The target was the cation tolerance protein CutA from Endozoicomonas.

Target sequence: MKNSTEFCMVQTTCPNQQEADAHARAIIKKRLGACVQSSPIHSYYMWEGEVQSDSEVLLRIKTTCERYTALEQYLKAEHSYDVPQVIMIPIENGLPEYLDWVREETTLSSQ

Starting minibinder sequence: NAADMTPEEVEAEIRERLEENAEYHALVLAEEDNSEAGRHVKRQYEYADRFLRKLLRRLSEAVAAGDRDEIETVAESAVGRAGFAENLYREYQ

Computed backbone of the complex, before any changes:
Amino acid sequence: MKNSTEFCMVQTTCPNQQEADAHARAIIKKRLGACVQSSPIHSYYMWEGEVQSDSEVLLRIKTTCERYTALEQYLKAEHSYDVPQVIMIPIENGLPEYLDWVREETTLSSQ
Amino acid sequence: NAADMTPEEVEAEIRERLEENAEYHALVLAEEDNSEAGRHVKRQYEYADRFLRKLLRRLSEAVAAGDRDEIETVAESAVGRAGFAENLYREYQ
Repeated sequence: MKNSTEFCMVQTTCPNQQEADAHARAIIKKRLGACVQSSPIHSYYMWEGEVQSDSEVLLRIKTTCERYTALEQYLKAEHSYDVPQVIMIPIENGLPEYLDWVREETTLSSQ
Repeated sequence: NAADMTPEEVEAEIRERLEENAEYHALVLAEEDNSEAGRHVKRQYEYADRFLRKLLRRLSEAVAAGDRDEIETVAESAVGRAGFAENLYREYQ
């Protein structure tokens, strides 16, 4: 096993801010992420032989590698895209107190 | 409250979201807007329609399996989309 980091950032994109907001709230409520940041973006990609462009909303989700599979499953089930972007980026290092907070907020309660 | 909805109430919620989505989608189609903004909003209504139909399939499977947690999850998803079709139209205008 080559992944030794405990923390990660997960990226996904949404078609609009209202869906991004809905996902952000659900992700926090379910403790799938400690912090979800959204940013408007312009996306470019090839589709049916033509370069397409779209206005989207990027979500950056701070979480733990332990929670990643659950987060991926949530996004697969609840995302309006058939095949959404879901990318995990390991966090090599960070402010210890911040990372402790990420761990605490992504730990499921005993209830 | 999504946690207290019967499967019949959840299905009705999803179908209401589908009807609203279709009504606003038709309004956008009638504008015949072929700009980037027009294409973008039409795709969003198409994505929403497919997702809401997926919710109906998930509900049917959850009921057949007796999966009460999944029924509640579907209910939360459906209730959470209230007002989305209208808001999308307002933002497009």

All structures and outcomes here were computed, and none was tested by experiment.

The first step, H40R, was predicted to be very helpful. His40, on the binder's second helix, had hydrogen-bonded to the target's Asp54 and to the backbone of Pro15 and Ser55, whereas arginine only grazed Asp54. The pose shifted: binder Gln44 gained a hydrogen bond to the Pro15 backbone, and binder Tyr47 and Arg50 settled against target Ser80, while binder Phe51 left target Glu78, His79 and Ser80. The benefit probably came from this reseating more than from the arginine's own contacts. The variant became the template, the best design so far and the basis for the next edit.

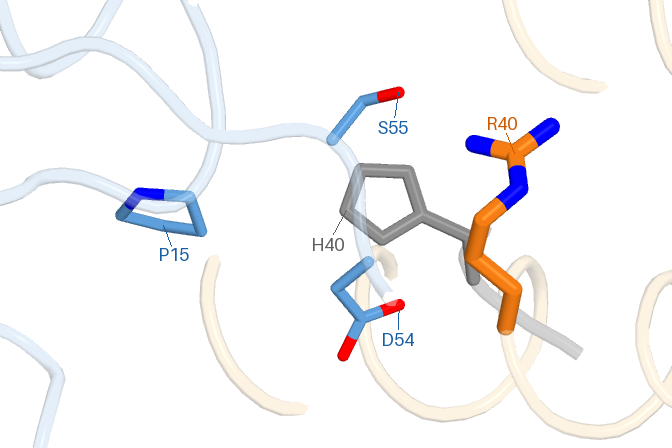
H40R beside target Pro15, Asp54 and Ser55, with the old side chain in gray, the new one in orange and target residues in blue. Throughout, dashed lines are the polar contacts of just the one model drawn; the text counts only contacts that most of the models share.

Y47W was computed to be highly unfavorable. Tyr47, further along the second helix, had rested against the target's loop residues Pro15, Ser80 and Tyr81. With tryptophan, the binder could no longer be placed reliably on the target. The larger double ring may not have fitted between those loops, and tyrosine stayed.

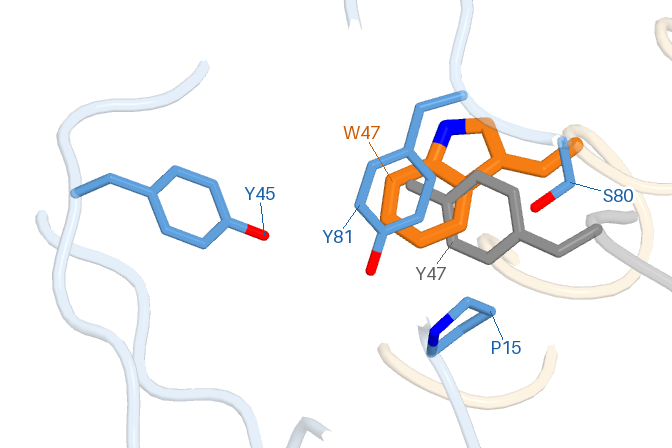
Y47W with target Pro15, Tyr45, Ser80 and Tyr81.

With R50H, the modelled interface deteriorated. Arg50 of the second helix had formed a salt bridge with target Asp82, lain against Ser80 and hydrogen-bonded to its backbone. Histidine, shorter and mostly uncharged, merely touched Asp82. The pose also moved, taking binder Phe51 from target Glu19, Ala22 and His23 toward Glu78. New contacts from binder Arg40 to target Pro15 and Ser55 evidently did not compensate, and the edit was dropped.

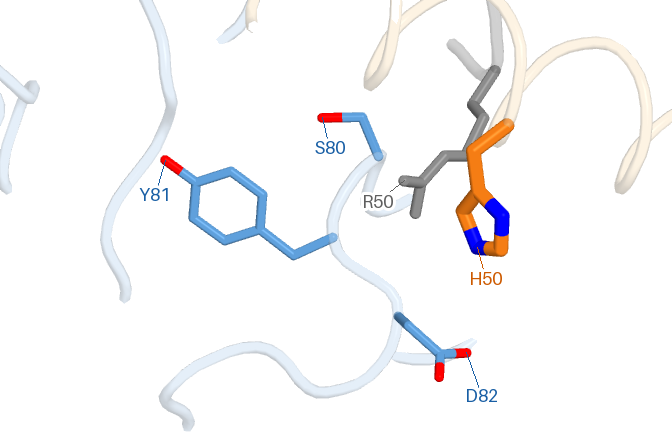
R50H with target Ser80, Tyr81 and Asp82.

F51L was predicted to be harmful. In the template, Phe51 reached from the second helix across Glu19, Ala22 and His23 on a target helix. Leucine retained only Glu19. Being hydrophobic was apparently not enough here, since covering the patch seemed to take the breadth of the ring. Phenylalanine was retained.

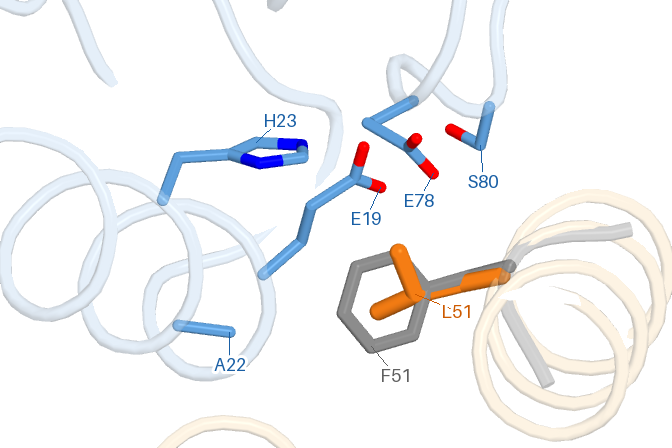
F51L with target Glu19, Ala22, His23, Glu78 and Ser80.

The next step, E72A, was predicted to be severely damaging. Glu72, on the binder's third helix, had only brushed target Lys29, and alanine made no lasting contact. Yet the pose changed. Binder Gln44 lost its hydrogen bond to target Asn16, and binder Tyr47 and Arg50 came away from Ser80. Binder Phe51 picked up target Glu78 and Ser80, and binder Lys54 bonded to the backbone of target Lys76. The template was unchanged.

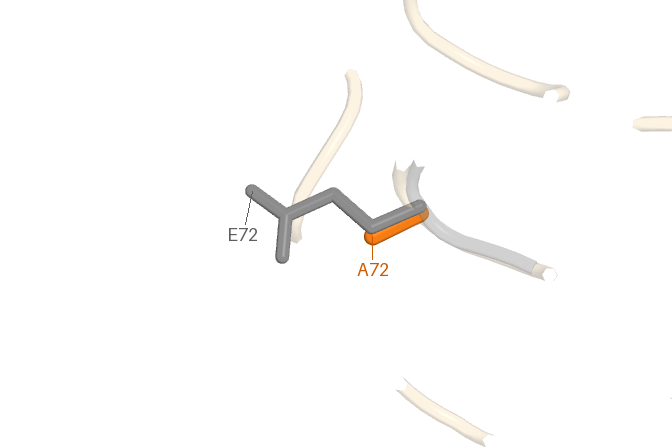
E72A, with the old binder laid onto the new pose and no target residue near enough to draw.

E72Q was computed to be strongly unfavorable and was set aside. Glutamine kept roughly the shape of glutamate without its charge, and it lost the faint contact with target Lys29. Both replacements at this position removed a negative charge, which may have mattered for longer-range attraction or for the binder's own structure. The direct contacts did not explain losses this large.

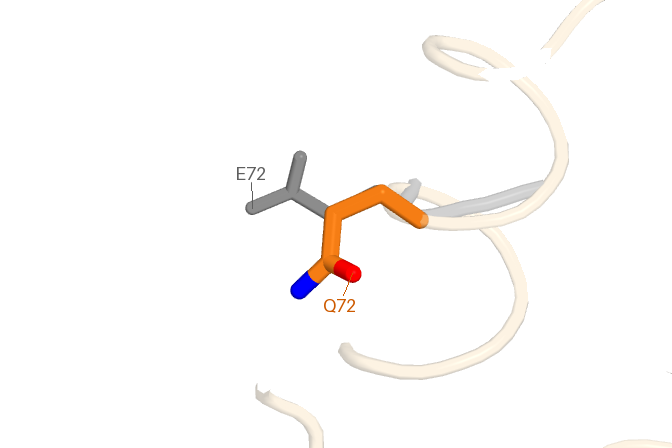
E72Q, with the old binder laid onto the new pose and no target residue within drawing range.

On making Q44L, the modelled interface deteriorated sharply. Gln44 of the second helix had sat against target Pro15 while hydrogen-bonding to its backbone and to Asn16. The leucine variant yielded no trustworthy pose. Leucine is similar in size but its side chain cannot form hydrogen bonds, so the amide was probably an anchor on this loop. Glutamine remained.

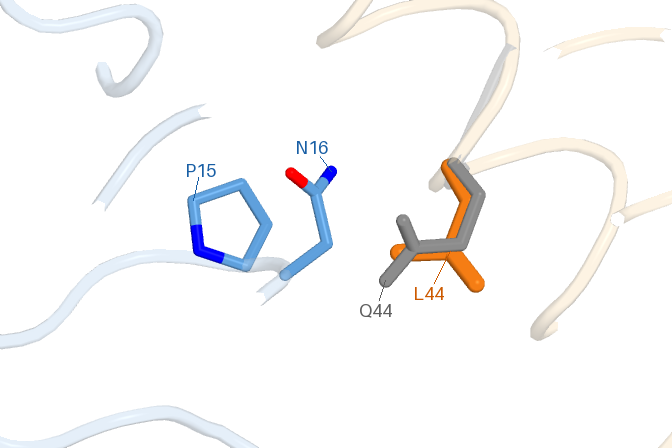
Q44L, with the variant laid onto the earlier design's pose, beside target Pro15 and Asn16.

T73L was predicted to be advantageous. Thr73, on the third helix, had contacted target Ala26 and Lys29. Leucine kept both and extended to Arg25. Arginine and lysine have hydrocarbon stems beneath their charged tips, and with alanine these can form a nonpolar patch that leucine plausibly covered better. Leucine also favors a helix more than threonine does. This design, carrying H40R + T73L, became the template.

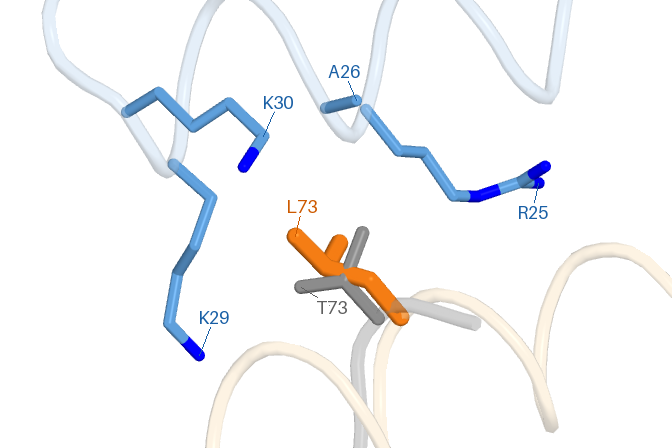
T73L with target Arg25, Ala26, Lys29 and Lys30.

R57K was computed to be unfavorable. Arg57 of the second helix had made a salt bridge with target Glu78, but lysine held no persistent contact despite having the same charge. The longer reach and forked tip of arginine were likely needed to span the gap, and the template kept it.

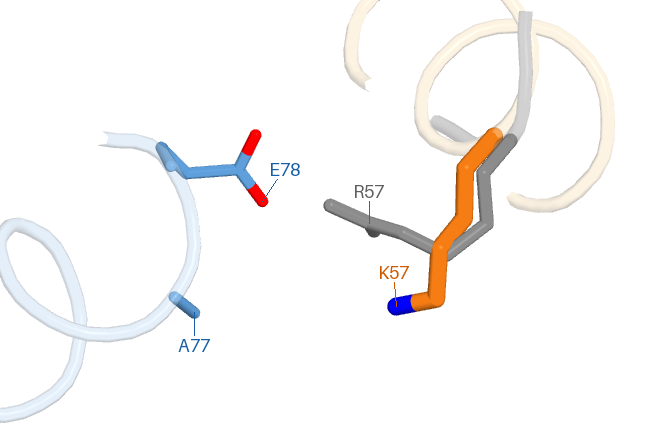
R57K with target Ala77 and Glu78.

R43E was predicted to be very harmful. Arg43, also on the second helix, had formed a salt bridge with Asp54 on a target strand. Glutamate removed that pairing and put a negative charge close to the aspartate. Exchanging attraction for repulsion was the likely cause, and the edit was discarded.

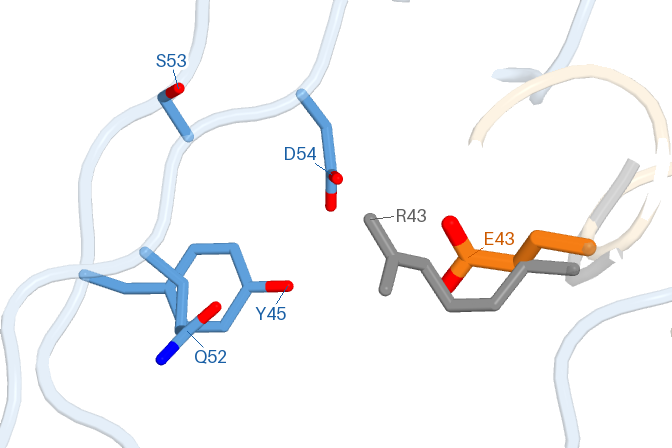
R43E with target Tyr45, Gln52, Ser53 and Asp54.

The modelled interface deteriorated with L73Y. Where the binder's leucine had covered target Arg25, Ala26 and Lys29, tyrosine touched only Lys29. Its long, rigid ring seemed unable to settle into the same patch, so leucine stayed.

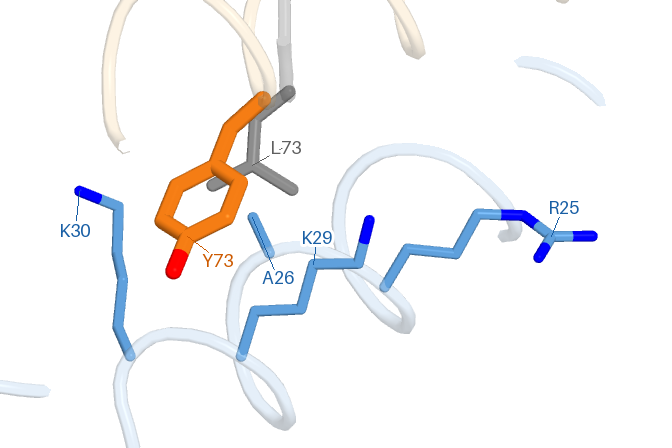
L73Y with target Arg25, Ala26, Lys29 and Lys30.

L73D was predicted to be highly damaging. Aspartate formed a salt bridge with target Lys29 but gave up the leucine's packing. Elsewhere, binder Arg81 moved from target Gln18 to a salt bridge with Glu19. The new charge pairs did not rescue the design, which suggested that nonpolar coverage counted for more at position 73, even among basic target residues. The template stood.

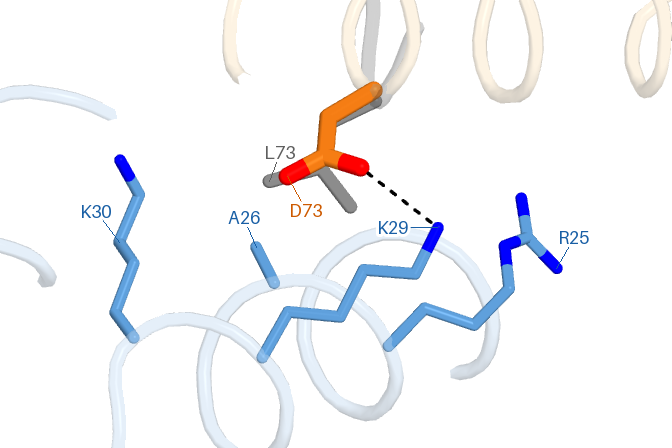
L73D with target Arg25, Ala26, Lys29 and Lys30.

With E70D, the modelled interface improved. Glu70 on the third helix had a salt bridge to target Lys30, and the shorter aspartate preserved it. New hydrogen bonds appeared elsewhere, from binder Arg39 to target Gln52, binder Arg57 to the backbone of target Ala77, and binder Arg81 to target Asn16. The shorter link may have seated the binder more snugly, though the local contact alone did not explain the gain. The template now carried H40R + T73L + E70D.

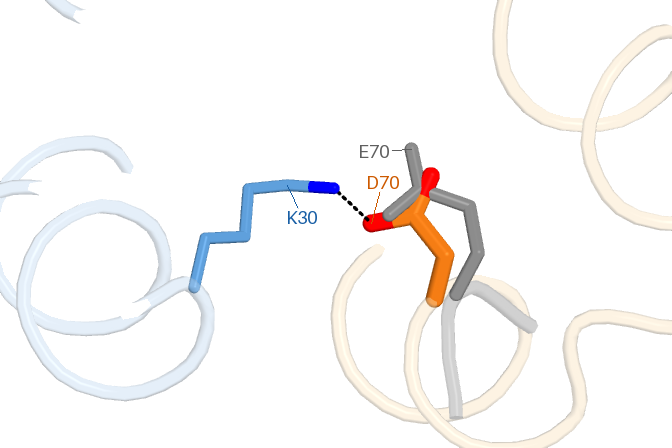
E70D with target Lys30.

R40E was predicted to be harmless, but brought no gain and was not kept. In this template, binder Arg40 hydrogen-bonded to the side chain and backbone of target Ser53. Glutamate bonded to the Ser55 backbone instead, despite lying near the like charge of Asp54. The benefit of H40R therefore seemed not to depend on positive charge. Replacing histidine with a flexible polar side chain may have been what mattered.

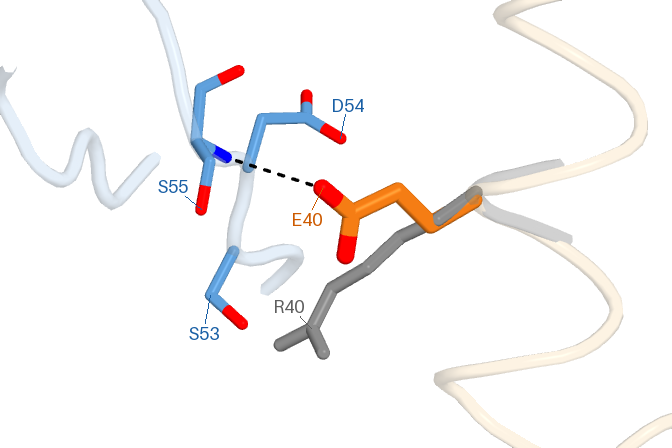
R40E with target Ser53, Asp54 and Ser55.

R39N was predicted to be tolerated, leaving the design about level with the template. Arg39 of the second helix had hydrogen-bonded to target Gln52, and the shorter asparagine found no regular partner. That bond appeared to contribute little, although arginine stayed by default.

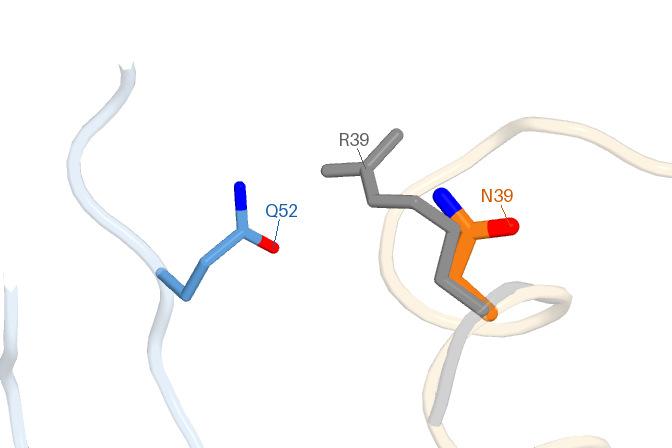
R39N with target Gln52.

The modelled interface held steady with R39E. Glutamate also failed to engage target Gln52, and binder Arg81 lost its hydrogen bond to target Asn16. Position 39 thus accepted positive, neutral and negative side chains, and neither lost bond looked essential to the gain from E70D. The edit was not adopted.

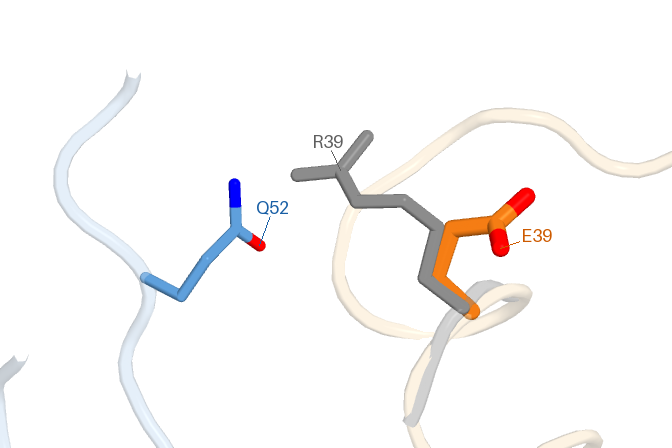
R39E with target Gln52.

E76K was computed to be neutral. Glu76, on the third helix, had made only glancing contact with target Arg25, and lysine did the same. The two side chains were probably too loosely associated for the charge reversal to matter. The template kept glutamate.

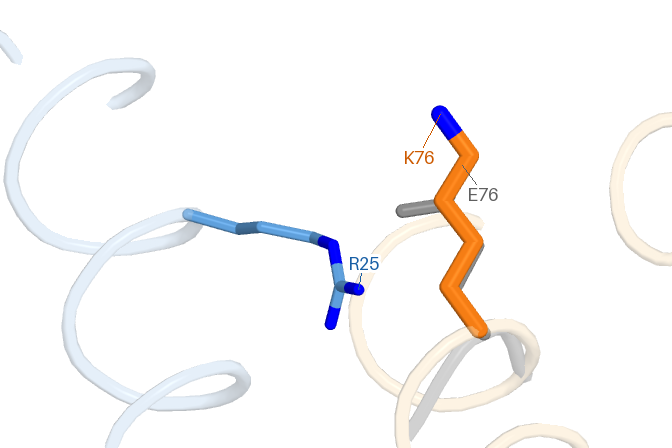
E76K with target Arg25.

L73F was computed to be markedly unfavorable and was rejected. Phenylalanine kept target Ala26 and reached Ala22, but abandoned Arg25 and Lys29, while binder Arg58 lost its contact with target Glu78. Like tyrosine, it failed to reproduce the leucine's footprint, which pointed to a need for the right shape as well as nonpolar character.

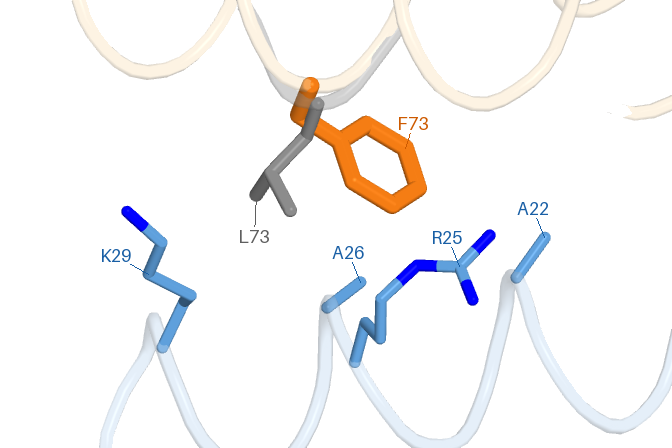
L73F with target Ala22, Arg25, Ala26 and Lys29.

The best design overall carried H40R + T73L + E70D. Its interface was confidently modelled and was computed to be far more favorable than the starting one.

Final sequence: NAADMTPEEVEAEIRERLEENAEYHALVLAEEDNSEAGRRVKRQYEYADRFLRKLLRRLSEAVAAGDRDDIELVAESAVGRAGFAENLYREYQ

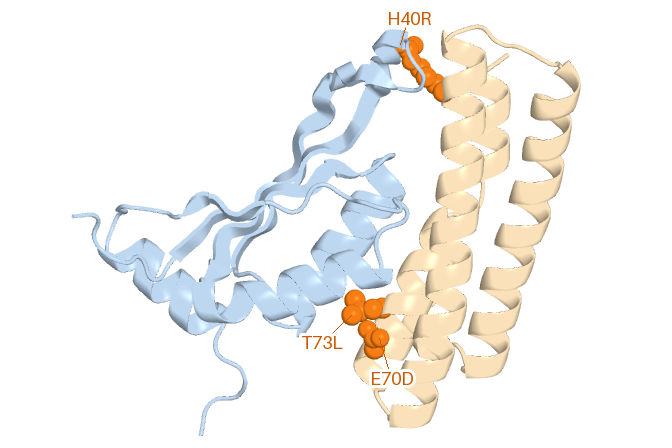
The whole final complex, with the target in pale blue, the binder in pale orange and the side chains that differ from the start as orange spheres.

The predictions favored a binder whose second helix carried a row of closely matched side chains. These were Arg43 opposite target Asp54, a hydrogen-bonding Gln44 at target Pro15 and Asn16, Tyr47 against target Pro15, Ser80 and Tyr81, and a broad Phe51 over target Glu19, Ala22 and His23. Arginine was also preferred at binder positions 50 and 57, to reach target Asp82 and Glu78.

On the third helix, the predictions favored a medium-sized aliphatic leucine at position 73, over target Arg25, Ala26 and Lys29, and a short acid at position 70, facing target Lys30. Binder Glu72 was worth keeping despite its minimal contact. Positions 39 and 76 accepted either charge, as did position 40, where arginine had far outdone histidine.

The changes to avoid, by these predictions, were an acid at binder position 43, a nonpolar residue at 44, a larger ring at 47, shorter side chains at 50, 51 or 57, a neutral residue at 72, and an aromatic or acidic residue at 73.